# Designing a minibinder against shikimate kinase

A surface that mixes oily side chains with charged ones sets a binder two tasks: it must cover the nonpolar patches, and it must offer partners to the polar groups it takes out of water. The site studied here, on shikimate kinase from Alphaproteobacteria, is such a surface, with phenylalanines lying among glutamates, amides and basic residues. The binder is a helical protein of 65 residues.

Target sequence: MDRNIFLIGPGGIGKTSSGRNLAEILGREFIDLDEKFMSGPGHIGQYISEHGYAKYVRENSNLFFEHINQSAEPLVAALSSGFLIAEVEIETVQENRFAVKNGYSVLLLPHADPDECADMIVSRQVQRGLNLREEIERPKFLERLPVYRSLADQVTVIQGTPEESAKAIFVQLRGVERSIADIC

Starting binder: VDYDVGRQAFRLARRLIRAEQQGQQGDGTSQDQQELQRLLRELDPRELRVLREMFEELKRELRQQ

A model of the two together, with the target as the first chain:
């Protein structure tokens, strides 16, 4: 547990709230990369509209490394949904993956079944007024899920309050540490 | 945590892999190889394992192109 913990997965699944609660349990600093972006460069959707997605990917990566390099102690970070899987700026995405692979990555999902995940996540995106079309977003999520899984050290299904979700992550994380200690 | 040493090592190794795939050995790759070896000595075992895993993945992707 001496590594940075990175929460990854699609938007709208509670990475920020679960991550903040997990950081409190661990006594760690918490950062939310999207929140850092909005506090600095500005609103993400507007930034992408004005500057393009490629520039957003580069700027978001720069912000990530600035914050990670500034911390002297391991932290908990909630990462942007596209941070590890963007299909532009491939060299930037490779460097993002390098950094996350050197930490401990936790994929958050609302359900164990991929189709149930797609339904829940796309429905939430539509309800939040993201102006997204289900017939486009559902196949996109299902294509991305295996990529998320391949990048995660741990998968945690979260269905309760942020506090319950953080405890589920923590219990699973401690289970891994106990297994390593038993081998030694 | 300072990821800059690892990032620079990753960038150098990626450049060297691409040069090897393009048959461009000996042009400036000796300097890059020396710098990479210097940086690798600063990395911990986890960072080295991650680098190796990602470079094997990159080599496979380039071979399939």
């Amino acid at each position: 547990m001496d590594r940075n913990i990175f929460l990854i997965g699609p938007g709208g699944i509670g990475k920020t709230s679960s991550g903040r609660n997990l950081a409190e349990i661990l006594g760690r600093e918490f950062i939310d990369l999207d929140e850092k972006f909005m506090s600095g460069p500005g609103h993400i959707g507007q930034y992408i509209s004005e500057h393009g997605y490629a520039k957003y990917v580069r700027e978001n990566s720069n912000l990530f490394f600035e914050h990670i390099n500034q911390s002297a102690e391991p932290l908990v970070a909630a990462l942007s949904s596209g941070f590890l899987i963007a299909e532009v700026e491939i060299e930037t995405v490779q460097e993002n993956r390098f950094a996350v692979k050197n930490g401990y990555s936790v994929l958050l999902l609302p359900h164990a079944d991929p189709d149930e995940c797609a339904d829940m996540i796309v429905s939430r995106q539509v309800q939040r007024g993201l102006n997204l079309r289900e017939e486009i977003e559902r196949p996109k999520f299902l294509e991305r899920l295996p990529v998320y899984r391949s990048l995660a050290d741990q998968v945690t299904v979260i269905q309760g309050t942020p506090e319950e979700s953080a405890k589920a992550i923590f219990v699973q994380l401690r289970g891994v540490e106990r297994s390593i200690a038993d081998i030694c | 945590v300072d990821y800059d040493v690892g990032r620079q090592a990753f960038r150098l190794a990626r450049r060297l892999i691409r040069a090897e795939q393009q048959g461009q050995q000996g042009d400036g790759t000796s300097q890059d190889q020396q710098e990479l070896q210097r940086l690798l000595r600063e990395l911990d075992p986890r960072e080295l394992r991650v680098l190796r895993e990602m470079f094997e993945e990159l080599k496979r992707e380039l071979r399939q192109q």

All effects on binding are inferred from computed structures of the complex and their evaluation, so nothing here is a measurement. Each mutant is made from the baseline, the best design so far, and compared with it. Mutations always refer to the binder.

## The amino terminus and the rim near target Arg3

Q: Binder Tyr3, in helix 1, packs against target Phe65, Ile68 and Ala99 and hydrogen-bonds to Asn4 and, through the backbone, Asn69. Binder Arg7 rests on target Phe65 and forms a salt bridge with Glu95. What does Tyr3Asp + Arg7His do?

A: Predicted binding is greatly reduced, and the model finds no reliable placement for the binder. A small, charged aspartate probably suits the nonpolar patch poorly, though the histidine may share the blame. The starting design remains the baseline.

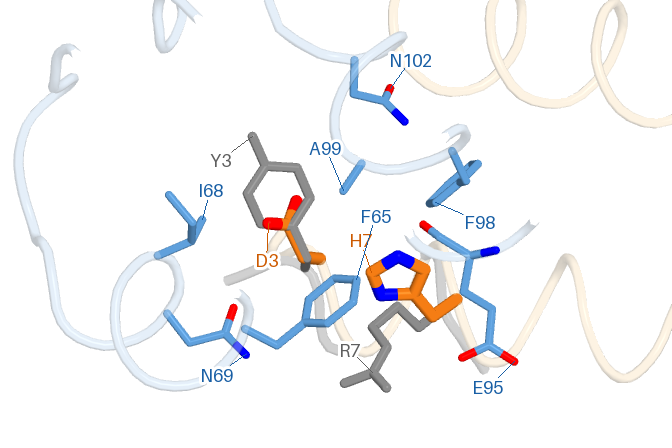
Tyr3Asp + Arg7His is overlaid on the baseline pose near target Phe65, Ile68 and Glu95, with old side chains gray, new ones orange and target residues blue. Dashes in these pictures mark polar contacts in a single prediction; the text goes by what most predictions agree on, which may be fewer bonds.

Q: Binder Asp32, in helix 2, has no lasting contact with the target. Binder Arg46, in helix 3, lies against target Asn102 and the like-charged Arg3. What follows from Asp32Trp + Arg46Gln?

A: Predicted binding is essentially unchanged, so the baseline stands. Trp32 makes no steady contact either, and Gln46 only grazes target Arg3, Lys101 and Asn102. Relief from repulsion may offset the lost packing.

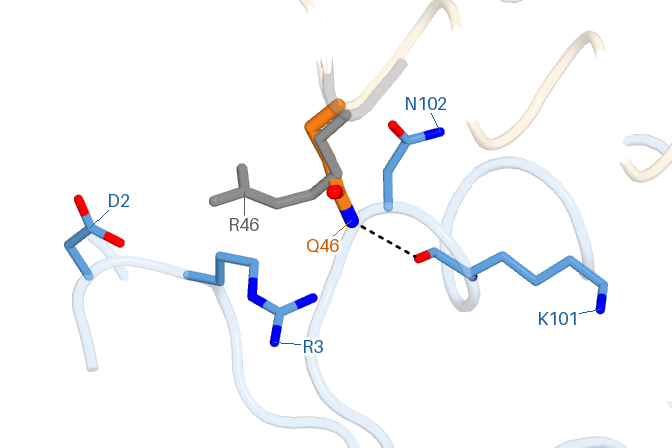
Arg46Gln is shown beside target Arg3, Lys101 and Asn102.

Q: Binder Val1, in the opening loop, makes a backbone-to-backbone hydrogen bond with target Ser71, while binder Arg7 touches target Phe65 and Glu95. How does Val1Ser + Arg7Tyr fare?

A: It is expected to be a far weaker binder and is dropped. Its pose is too uncertain for contacts to be read. Serine keeps the same backbone groups, so the rigid tyrosine ring is the likelier culprit, but the pair cannot establish that.

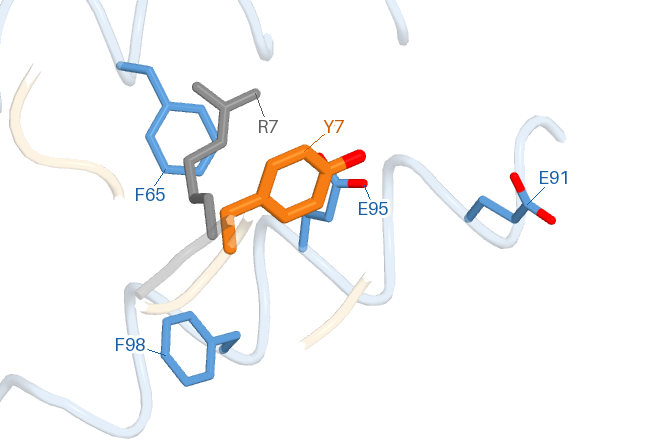
Arg7Tyr is superimposed on the baseline pose, near target Phe65, Glu95 and Phe98.

Q: Binder Arg46 leans on target Arg3 and Asn102. What happens with Arg46Trp alone?

A: The mutation is predicted to impair binding and is not kept. Trp46 packs on the same residues and hydrogen-bonds to the backbone of target Lys101 and Asn102, so the contacts do not explain the decline.

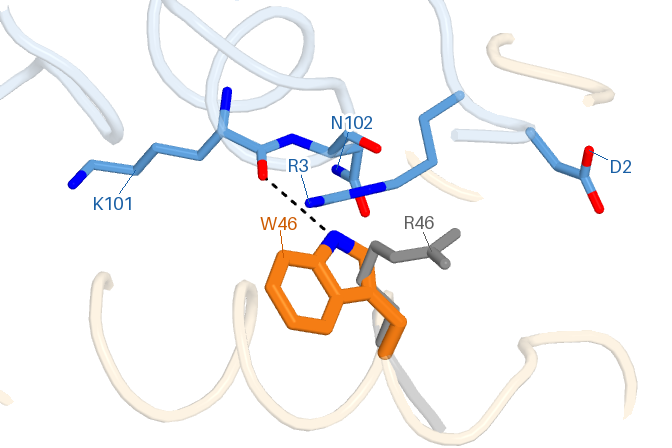
Arg46Trp appears with target Arg3, Lys101 and Asn102.

## Around target Phe98, Glu91 and Asn102

Q: Binder Gly6, in helix 1, scarcely reaches target Phe98, and binder Arg7 pairs with target Glu95 while covering Phe65. What is the effect of Gly6Trp + Arg7Met?

A: Predicted binding falls sharply, and the baseline is retained. Trp6 packs on target Phe98 and Asn102 and hydrogen-bonds to the Phe98 backbone. Met7 touches target Phe65, Glu95 and Ala99 but cannot form a salt bridge. Meanwhile binder Tyr3 loses its packing on target Phe65 and its bonds to Asn4 and Asn69, bonding instead to the Ala99 backbone. The added bulk may push the tyrosine out of its seat.

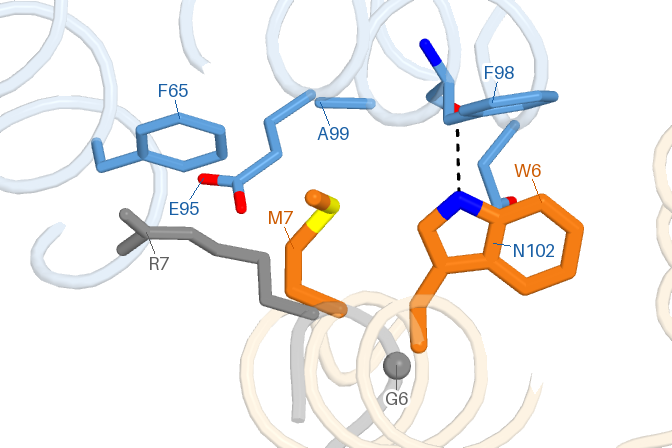
Gly6Trp + Arg7Met is drawn with target Phe65, Glu95, Phe98 and Asn102.

Q: Binder Arg14, in helix 1, forms a salt bridge with target Glu95, hydrogen-bonds to Gln94 and the Glu91 backbone, and packs on Glu91. What does Arg14Asp do?

A: A weaker binder is expected, and the mutation is discarded. Asp14 loses the arginine's interactions and places a negative charge near target Glu91, while binder Arg18 loses its own hold on that glutamate. This acidic patch seems to favor a long, positive side chain.

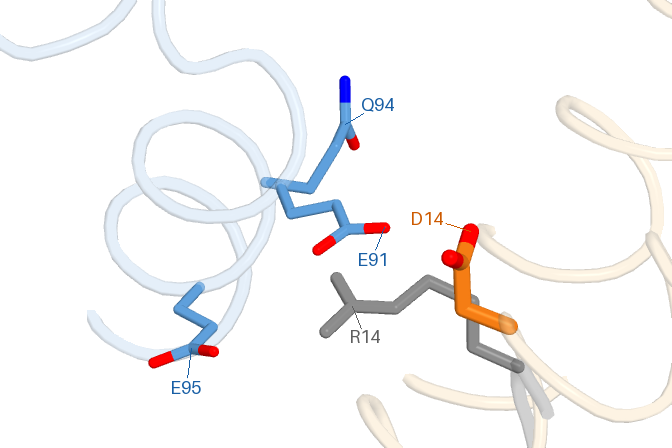
Arg14Asp is shown facing target Glu91, Gln94 and Glu95.

Q: Binder Arg46 packs on target Asn102 and sits close to the positive charge of Arg3. How does Arg46Glu compare?

A: Predicted binding is strongly reduced, so Arg46 stays. Glu46 only brushes target Arg3 and Asn102, and no salt bridge appears. Glutamine made similarly little contact without a net penalty, so lost packing is an incomplete explanation. An opposite charge nearby does not guarantee an ion pair.

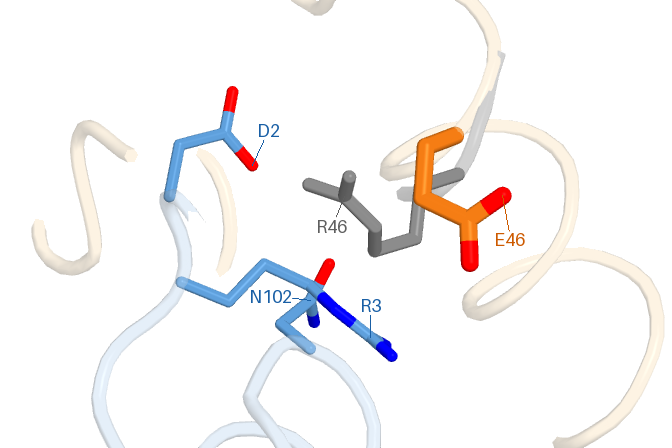
Arg46Glu is pictured near target Asp2, Arg3 and Asn102.

Q: Binder Tyr3 covers target Phe65, Ile68 and Ala99, and binder Phe10, further along helix 1, lies on target Gln94 and Glu95. What comes of Tyr3Asn + Phe10Thr?

A: The pair is predicted to impair binding severely, leaving no dependable pose, and is set aside. Both rings give way to small polar groups, which probably cover too little surface. Their separate costs are unknown.

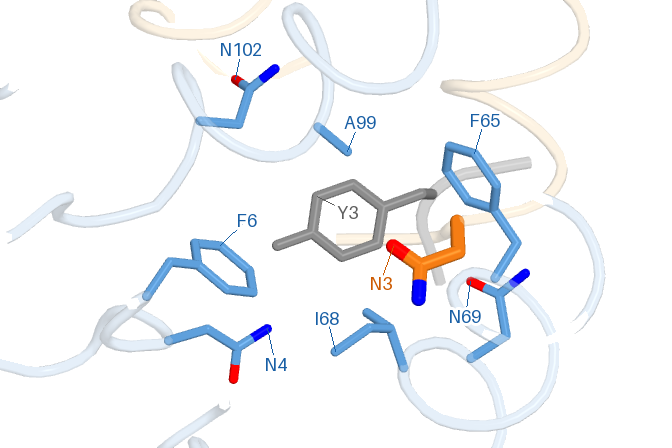
Tyr3Asn is laid over the baseline pose among target Asn4, Phe65, Ile68 and Ala99.

Q: Binder Arg14 links target Glu91, Gln94 and Glu95. What does the neutral substitution Arg14Gln do?

A: Predicted binding is much reduced, and the baseline keeps its arginine. Gln14 still packs on target Glu91 and bonds to its backbone, but the links to Gln94 and Glu95 are gone. Together with the aspartate mutant, this suggests that arginine's charge and reach matter. The contacts do not show why glutamine fares worse than aspartate.

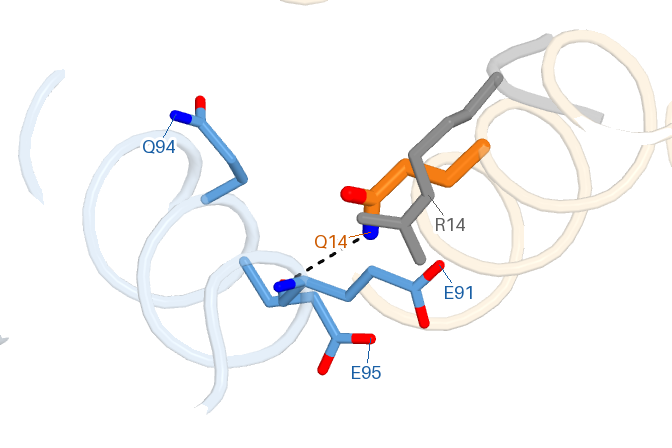
Arg14Gln is shown with target Glu91, Gln94 and Glu95.

## The opening loop and the aromatic face of helix 1

Q: Binder Tyr3 occupies the target patch around Phe65 and Ile68, next to binder Arg7 and its salt bridge to target Glu95. What does Tyr3Trp + Arg7Leu give?

A: Predicted binding is about the same, and the baseline is not replaced. Trp3 packs on target Ile68, Asn69, Ala99 and Asn102, while Leu7 covers Phe65 and Glu95. Nonpolar packing seems to compensate for the lost polar bonds, so the salt bridge from binder position 7 is dispensable, at least in this combination.

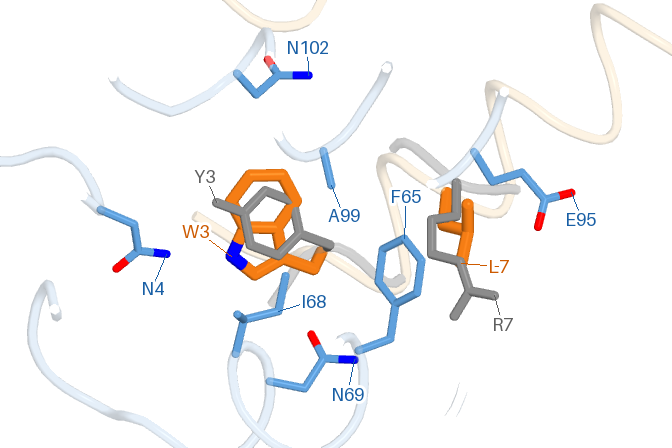
Tyr3Trp + Arg7Leu is drawn against target Phe65, Ile68, Asn69, Glu95 and Ala99.

Q: Binder Val1 meets target Ser71 through its backbone. What is the result of Val1Met?

A: There is no appreciable change in predicted binding, and Val1 stays. Met1 gives up that hydrogen bond and packs on target Asn102. A flexible chain end can probably trade one modest contact for another.

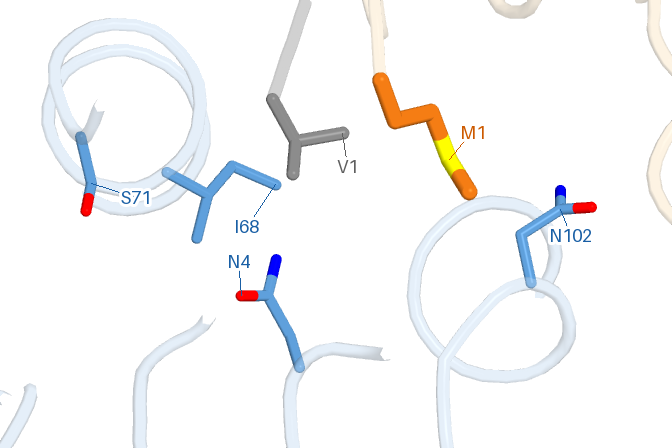
Val1Met appears near target Ile68, Ser71 and Asn102.

Q: Binder Phe10 rests on target Gln94 and Glu95, and binder Glu47, in helix 3, lightly touches target Phe98 and Asn102. How does Phe10Trp + Glu47Phe fare?

A: This mutant is expected to bind far more weakly and is not pursued. Phe47 packs on target Phe98 and Asn102, but Trp10 keeps only Gln94. Binder Arg14 swaps its salt bridge from target Glu95 to Glu91 and loses its bond to the Glu91 backbone. The larger rings may disturb the fit of helix 1, though neither can be singled out.

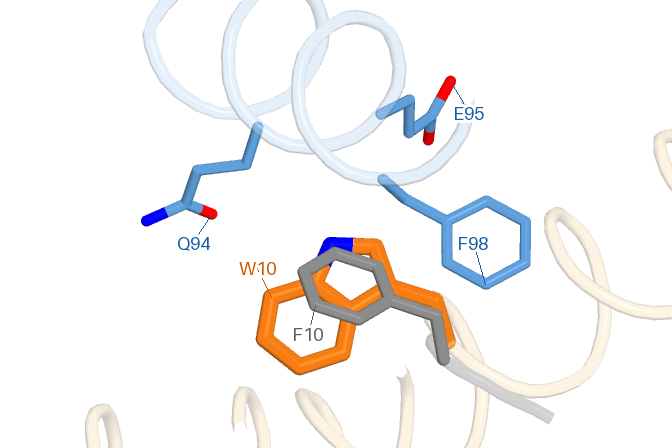
Phe10Trp is shown beside target Gln94, Glu95 and Phe98.

Q: Binder Asp2, in the opening loop, grazes target Asn69, while binder Phe10 packs on target Gln94 and Glu95. What does Asp2Leu + Phe10Pro do?

A: Predicted binding drops steeply, no trustworthy pose emerges, and the baseline stands. Proline removes the aromatic ring and lacks the backbone NH that a helix needs. It is the probable cause, although it is not tested alone.

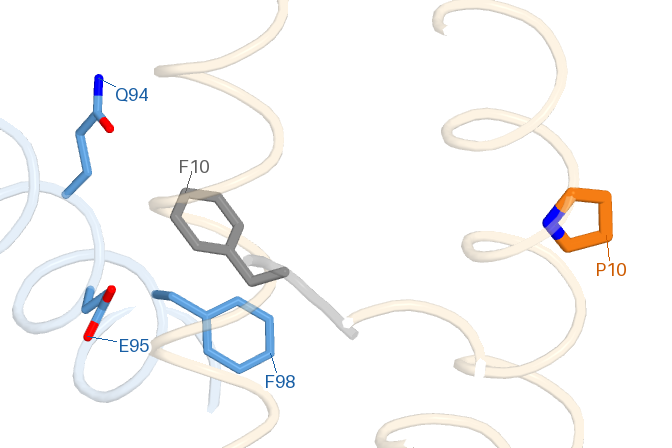
Phe10Pro is overlaid on the baseline pose by target Gln94, Glu95 and Phe98.

## The margins of the interface

Q: Binder Asp2 has only a glancing contact with target Asn69. Binder Arg18, in helix 1, packs on target Glu91 and forms a salt bridge with it. What follows from Asp2Asn + Arg18Lys?

A: Predicted binding is improved, and this mutant becomes the baseline. Asn2 has no steady contact, and Lys18 keeps the salt bridge. Binder Arg14 now also pairs with target Glu91, and binder Met54 gains packing on target Gln94. The slimmer lysine may leave more room for Arg14, but removing the charge of Asp2 could also contribute.

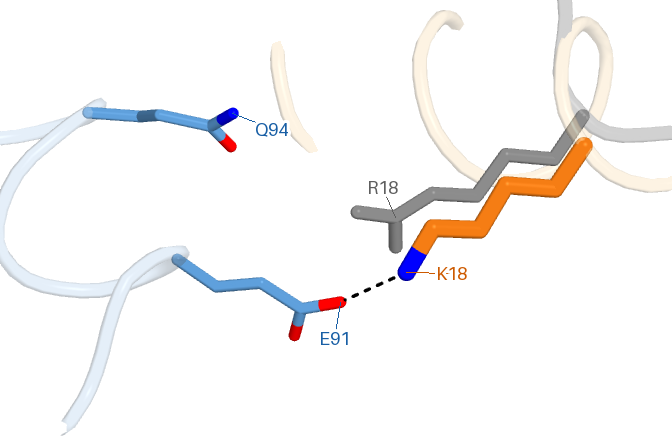
Arg18Lys is drawn with target Glu91 and Gln94.

Q: Binder Asp4, early in helix 1, hydrogen-bonds to target Asn69. What does Asp4Arg do to the new baseline?

A: Predicted binding is effectively unchanged, so the mutation is not adopted. Arg4 keeps a backbone hydrogen bond with target Asn69, and small contacts elsewhere come and go. Charge appears to matter little at this position.

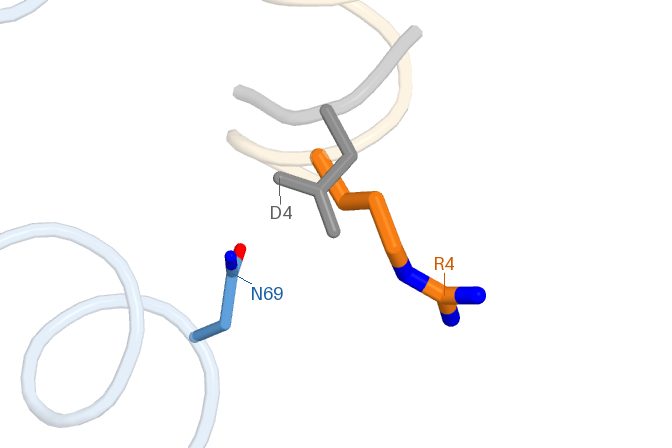
Asp4Arg is shown next to target Asn69.

Q: Binder Asp4 bonds to target Asn69, whereas binder Gln33, in helix 2, makes no regular contact with the target. What is the effect of Asp4Leu + Gln33Arg?

A: The pair is predicted to improve binding, and both mutations join the baseline. Leu4 packs on target Asn69 and keeps a backbone hydrogen bond with it, while Arg33 has no steady contact. Binder Tyr3 gains packing on target Asn69, and binder Phe10 on target Phe98. Snugger packing around the leucine is a plausible reason, but an indirect effect of Arg33 cannot be excluded.

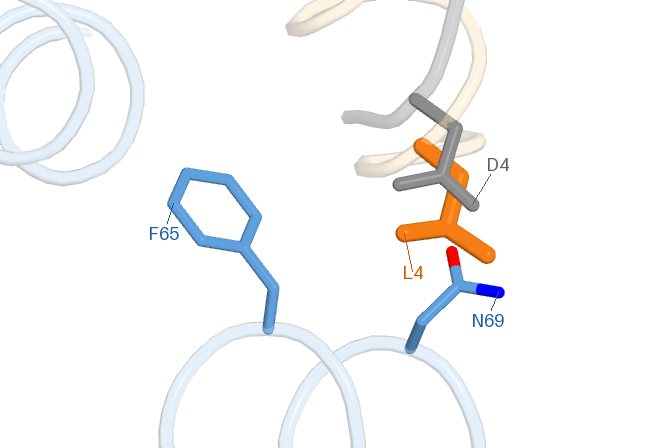
Asp4Leu is pictured with target Phe65 and Asn69.

Q: Binder Phe55, in helix 3, has no persistent contact with the target. What does Phe55Ser do?

A: The mutant is expected to be a stronger binder and becomes the baseline. Ser55 makes no steady contact either, so the interface offers no explanation. The binder's own helices may settle differently.

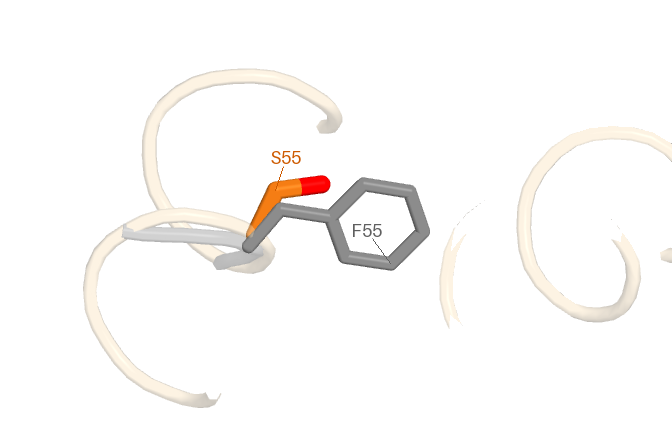
Phe55Ser is shown with no target residue close enough to draw.

## What the target wants

The best design carries Asp2Asn + Asp4Leu + Arg18Lys + Gln33Arg + Phe55Ser. Its predicted binding is greatly improved over the start, and its interface is modelled with confidence.

Final binder: VNYLVGRQAFRLARRLIKAEQQGQQGDGTSQDRQELQRLLRELDPRELRVLREMSEELKRELRQQ

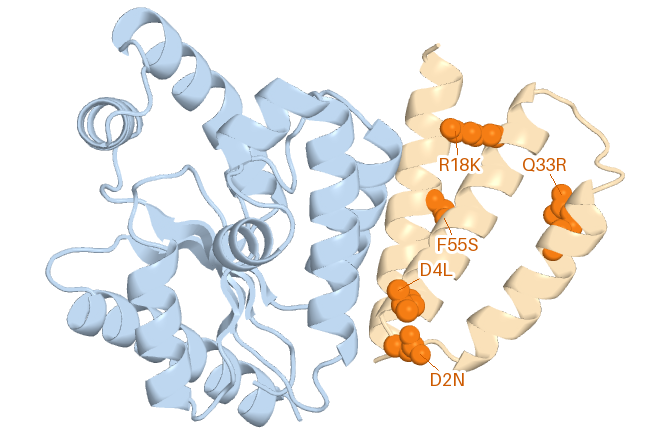
The final complex has the target in pale blue, the binder in pale orange and the side chains that differ from the start as orange spheres.

On binder helix 1, the predictions favor a large aromatic at position 3 for the target patch around Phe65, Ile68 and Ala99. Position 7 needs to cover target Phe65 and Glu95, as arginine does, or leucine alongside Trp3. Phenylalanine suits position 10, over target Gln94, Glu95 and Phe98, and leucine suits position 4, against target Asn69.

The target's Glu91 and Glu95 call for positive partners. Binder Arg14 has the clearest support, flanked by Lys18 and the untested Arg11. On helix 3, binder Val50, Leu51 and Met54 provide nonpolar cover for target Phe98, though they too are never varied. Binder Arg46 can stay despite the nearby target Arg3.

The predictions argue against aspartate or glutamine at binder position 14 and glutamate or tryptophan at 46. On the weaker evidence of paired mutations, they also discourage small polar residues at 3 and 10, histidine or tyrosine at 7, proline within helix 1, and extra bulk at 6, 10 and 47 around target Phe98.